Substitutions in a nanobody against tRNA (guanine-N(7)-)-methyltransferase

The target is tRNA (guanine-N(7)-)-methyltransferase from Alphaproteobacteria.

Target sequence: MLTKKGQLVQNTKLHGRKKTRSSGKENQRIIRDIFPNYKLKLEDIQVDLMKKNMIELEIGFGFGEHILHQAVTNPNNSFIGAEPFLGGIISLSKKIDERKLSNIKIYNGNAIDVVDTLEKNTLNKIYILFPDPWPKKRHHKRRLISRYNLDKFSNVLKKGGQLFIATDHEEYQYWILGIMSNRSDFRWICSSCDDFKSKPYEYPETKYEKKAILAGRRPVYLNFEKN

Starting nanobody, numbered sequentially along the chain: QVQLVESGGGLVQAGGSLRLSCAASGSVFNIFLMGWYRQAPGKQRELVAAIFSDGTTLYADSVKGRFTISRDNAKNTVYLQMNSLKPGDTAVYYCNLVMPEGKYFVQYWGQGTQVTVSS

All structures here are computer models, and the effects on binding are predicted from them, not measured.

1. Does T56P improve binding, or is it a liability? It is predicted to improve binding. In the binder's CDR2, Thr56 hydrogen-bonds to target Lys197, whereas Pro56 rests against target Arg218. Binder Asp54 also settles against Lys197, so the added packing may outweigh the lost bond. This design becomes the baseline.

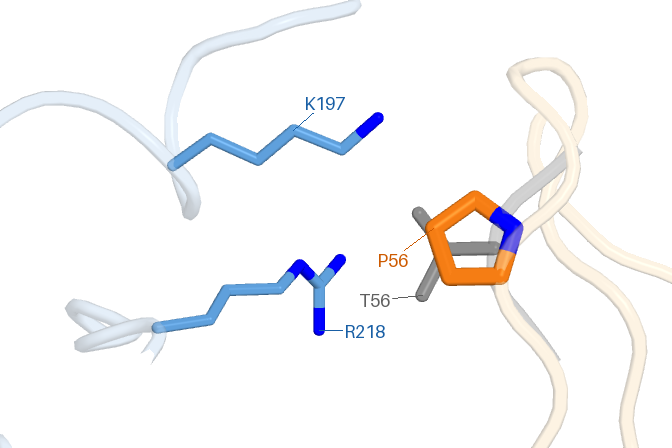
T56P beside target Lys197 and Arg218, with the old side chain gray, the new one orange and target residues blue. The close-ups each come from a single predicted structure, whose polar contacts are dashed; a bond that most other predictions lack is treated as absent in the text.

2. Is the design with F32V and F105N worth synthesizing for tighter binding? Likely so, as predicted binding improves. In CDR1, Val32 keeps phenylalanine's contact with target Phe196 but loses Trp188 and Cys193. In CDR3, Asn105 gives up target Ile189 but still touches Trp188 and Cys190 and keeps the backbone hydrogen bond to Trp188. Binder Pro100 now reaches target Cys190, and binder Tyr104 reaches Trp188. Neither substitution can be credited alone, and both join the baseline.

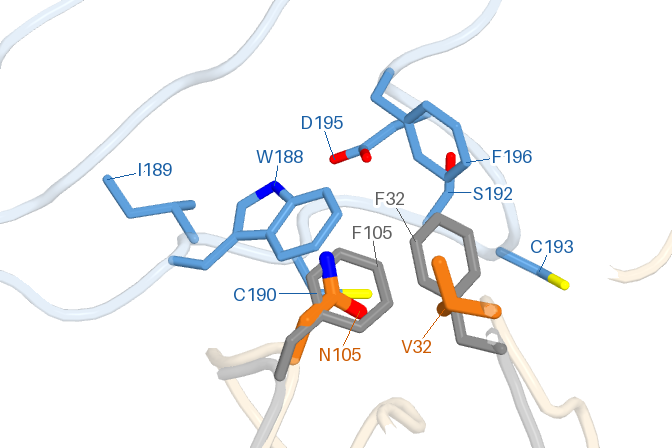
F32V and F105N, with target residues including Trp188, Cys190 and Phe196.

3. In which direction does F52K push binding? Downward, in the model. Like Phe52, the CDR2 lysine touches target Phe196, and it adds a hydrogen bond to Gln173. However, binder Leu33 leaves target Trp188, and binder Leu47 loses its backbone hydrogen bond to target Tyr174. A charge probably suits this largely hydrophobic patch poorly. The baseline is unchanged.

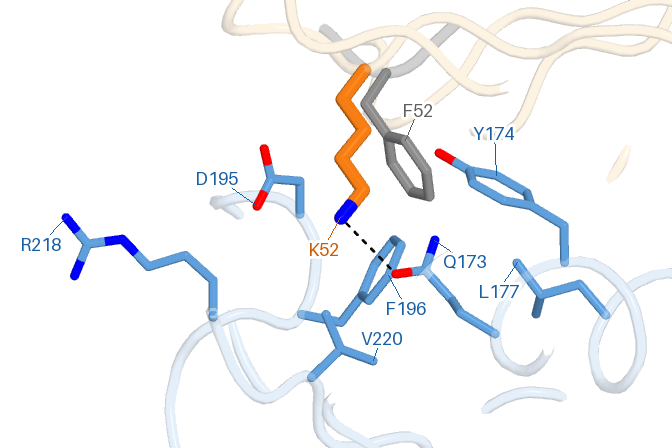
F52K, with target residues including Gln173, Tyr174 and Phe196.

4. Does the Y104E design bind better or worse than the baseline? Far worse, by prediction. In CDR3, Tyr104 hydrogen-bonds to target Arg187 and Glu225 and lies against both, as well as Trp188 and Ile189. Glutamate engages only Arg187. Its new salt bridge there apparently cannot replace the ring's broad contact, and its charge may be unwelcome near Glu225. Tyr104 stays.

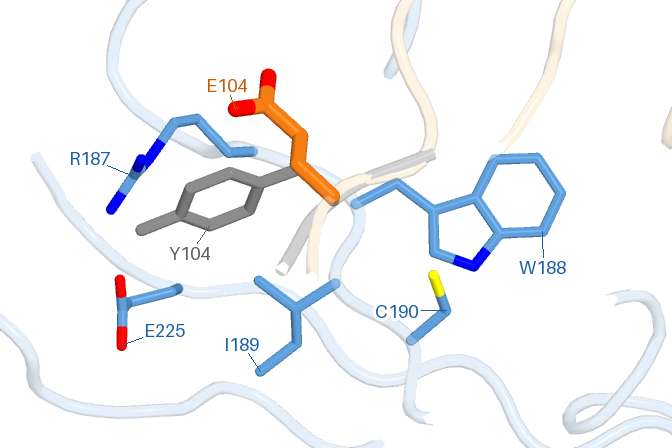
Y104E beside target Arg187, Trp188, Ile189 and Glu225.

5. Do F52Y and L58V together weaken the interaction? Yes, the modelled interaction is much weaker. In CDR2, Tyr52 keeps target Phe196, adds Tyr174 and hydrogen-bonds to Gln173. The shorter Val58 retains target Glu170 and Tyr174 but loses Gln173. Binder framework residues Tyr37 and Arg45 also lose hydrogen bonds to target Ser181 and Asn182, respectively. The blame cannot be divided, and neither substitution is kept.

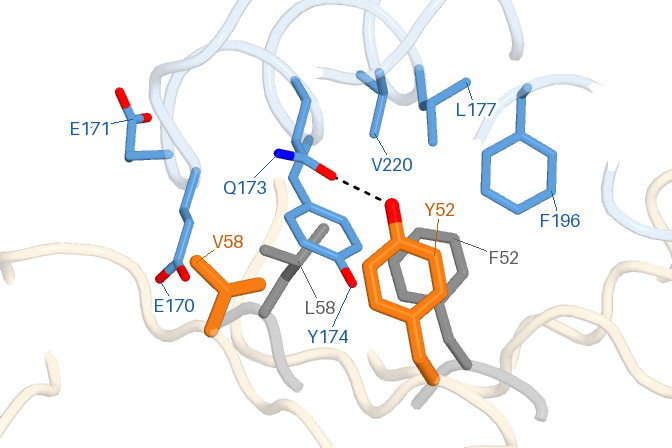
F52Y and L58V, with target residues including Glu170, Gln173, Tyr174 and Phe196.

6. Is the D54S design worse at binding than the baseline? Yes, it is predicted to be worse. Binder Asp54 forms a salt bridge with target Lys197, which the small, neutral serine only grazes. Losing the charge pair is the likely cost, though contacts from binder Leu47 to target Gly178 and binder Tyr104 to target Trp188 also disappear. Asp54 is retained.

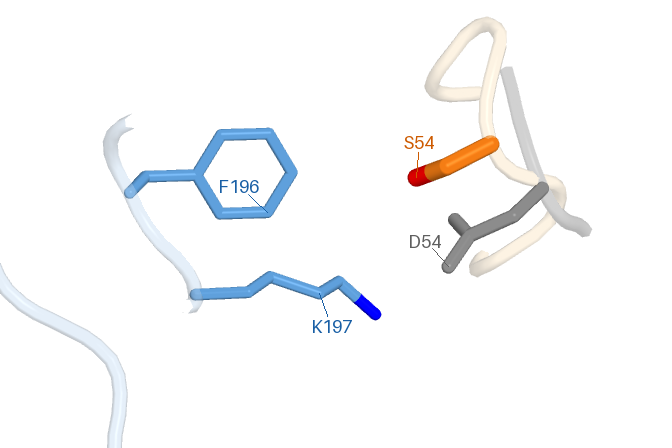
D54S beside target Phe196 and Lys197.

7. Does F52W help binding or hinder it? It is predicted to help. Where binder Phe52 touches only target Phe196, tryptophan also spans Leu177, Trp188, Arg218 and Val220 and hydrogen-bonds to Gln173. Lysine and tyrosine bond to Gln173 too, so the indole's wider packing is the likelier explanation. Binder Leu33 shifts from target Trp188 to Leu177, while binder Asp54 trades its Lys197 salt bridge for packing against target Phe196 and Lys197. Trp52 enters the baseline.

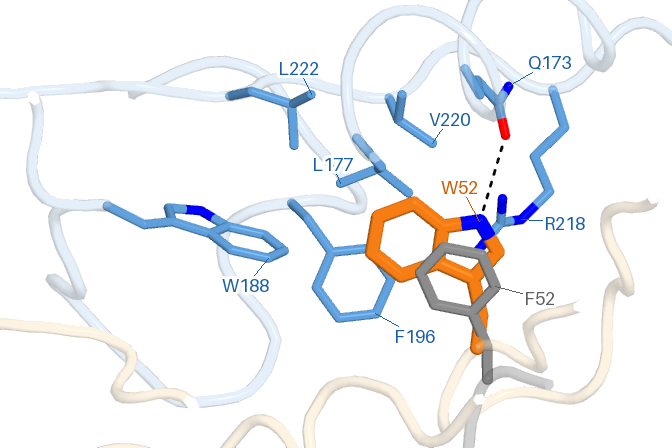
F52W, with target residues including Gln173, Leu177, Trp188, Phe196 and Val220.

8. Is the N105L design worth making if the goal is tighter binding? No, it is expected to bind worse. Leucine keeps asparagine's backbone hydrogen bond to target Trp188 and its contacts with Trp188 and Cys190, so local contacts do not explain the drop. Losses elsewhere may matter, including binder Tyr37's hydrogen bond to target Ser181. The baseline keeps Asn105.

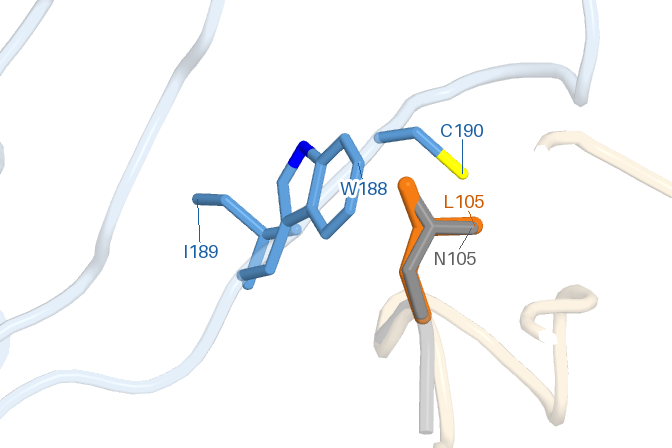
N105L beside target Trp188, Ile189 and Cys190.

9. Which way does L58R move binding? Sharply downward, in the prediction. Binder Leu58 sits against Glu170, Gln173 and Tyr174 on a target helix. Arginine gains a salt bridge to Glu170 but loses Gln173, and binder Tyr37 comes away from target Ser181. The long, charged side chain may disturb the fit along this helix. The substitution is dropped.

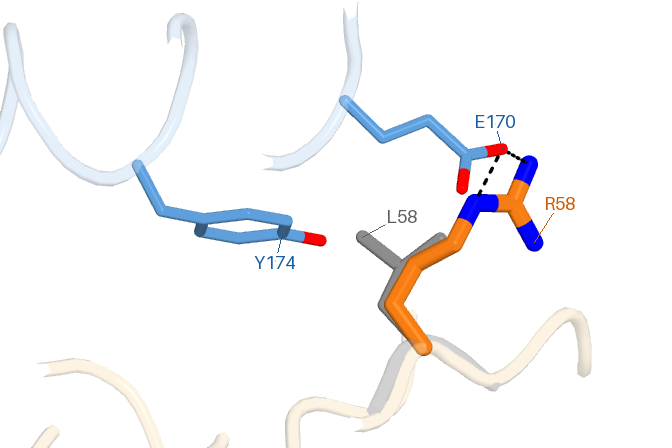
L58R beside target Glu170 and Tyr174, with the old binder superimposed on the new pose.

10. Does the design with D54L and G102R bind better or worse than the baseline? Computed binding is far worse. In this baseline, binder Asp54 touches target Phe196 and Lys197 and forms a salt bridge with Arg218; leucine keeps only the Lys197 contact. CDR3 position 102 merely brushes target Cys190 as either glycine or arginine. The lost salt bridge is a plausible cause, consistent with D54S, but G102R may contribute. Neither is carried forward.

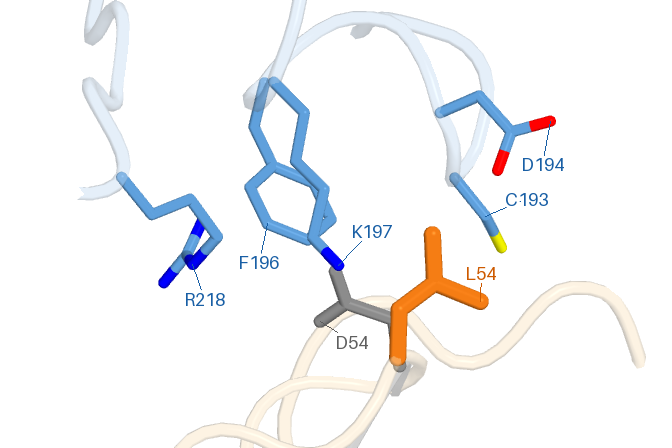
D54L, with target residues including Phe196, Lys197 and Arg218.

11. Does N105A weaken the interaction? No, the predicted interaction is essentially unaffected. Alanine preserves the backbone hydrogen bond to target Trp188 and the contacts with Trp188 and Cys190, suggesting that asparagine's amide is dispensable. Elsewhere, binder Ser53 gains a hydrogen bond to the target backbone at Cys193, while binder Gln107 loses one at Ser181. With no clear gain, Asn105 stays.

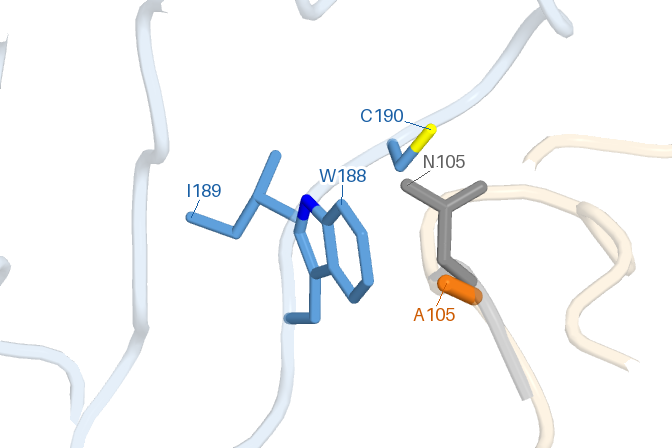
N105A beside target Trp188, Ile189 and Cys190.

12. Is the L58Y design a poorer binder than the baseline? Yes, according to the model. Tyrosine keeps leucine's contact with target Tyr174 but loses Glu170 and Gln173. Binder Ala50 and Trp52 gain contacts with Tyr174, while binder Leu47 loses its backbone hydrogen bond there. The rigid ring seems to fit the helix less well, and Leu58 remains.

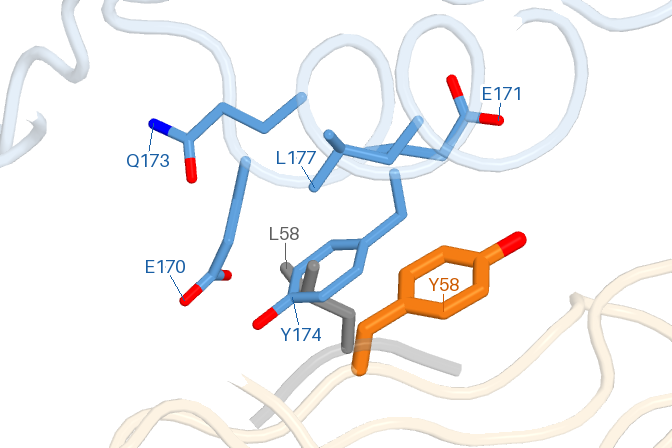
L58Y, with target residues including Glu170, Gln173 and Tyr174.

13. Does V98F improve binding, or is it a liability? It is a predicted liability. Both valine and phenylalanine at this CDR3 position touch target Trp188, so the ring finds no new partner. Binder Tyr104 loses Trp188, and binder Pro100 shifts from target Cys193 to Ser191 and Ser192. The same shifts accompany the neutral N105A, so the contacts leave this result unexplained. Val98 is kept.

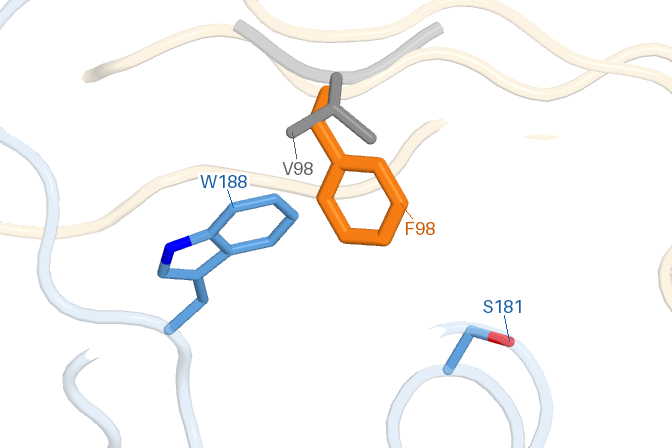
V98F beside target Ser181 and Trp188.

14. Is the Y104H design worth synthesizing for tighter binding? No, predicted binding drops. Histidine still touches target Arg187 and Ile189 and hydrogen-bonds to Glu225. It lacks tyrosine's hydrogen bond to Arg187 and its packing against Trp188 and Glu225. The smaller ring appears to do part of tyrosine's job, which fits a milder loss than with glutamate. The baseline stands.

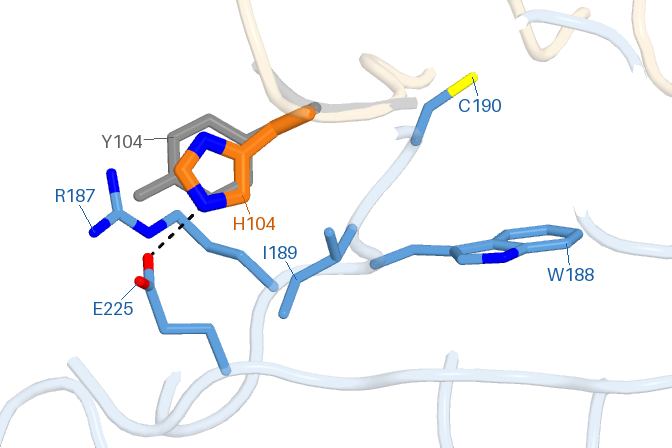
Y104H beside target Arg187, Trp188, Ile189 and Glu225.

The best design overall is design 7, carrying F32V, F52W, T56P and F105N. It is predicted to bind far better than the starting nanobody, and its interface is modelled with confidence.

Final sequence: QVQLVESGGGLVQAGGSLRLSCAASGSVFNIVLMGWYRQAPGKQRELVAAIWSDGPTLYADSVKGRFTISRDNAKNTVYLQMNSLKPGDTAVYYCNLVMPEGKYNVQYWGQGTQVTVSS

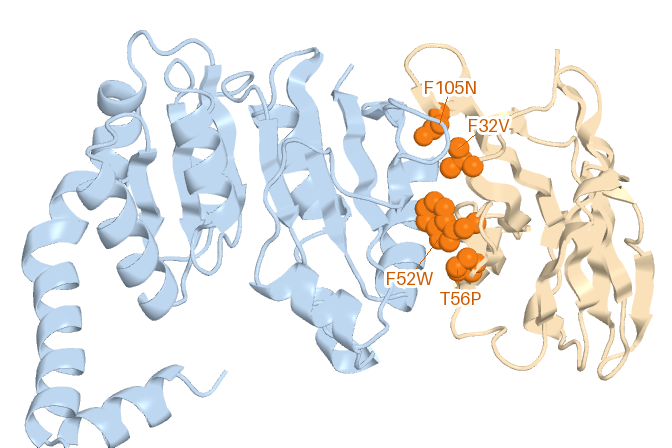
The final complex, with the target pale blue, the binder pale orange and the substituted side chains as orange spheres.

Against this target, the predictions favor a CDR2 with tryptophan at 52 covering the hydrophobic patch around target Phe196, aspartate at 54 near target Lys197 and Arg218, proline at 56, and leucine at 58 against the target helix. In CDR3 they favor tyrosine at 104, bridging target Arg187 and Glu225, and a small residue at 105, whose backbone pairs with target Trp188. Binder Val32 is supported only in combination with Asn105. The framework also takes part, with binder Tyr37, Arg45 and Leu47 meeting target Ser181, Asn182 and Tyr174, respectively.

The predictions argue against lysine at binder position 52, removing the acid at 54, shrinking the ring at 104, and adding bulk at 58, 98 or 105. They especially disfavor trading a well-packed side chain for a new salt bridge, as in Y104E and L58R.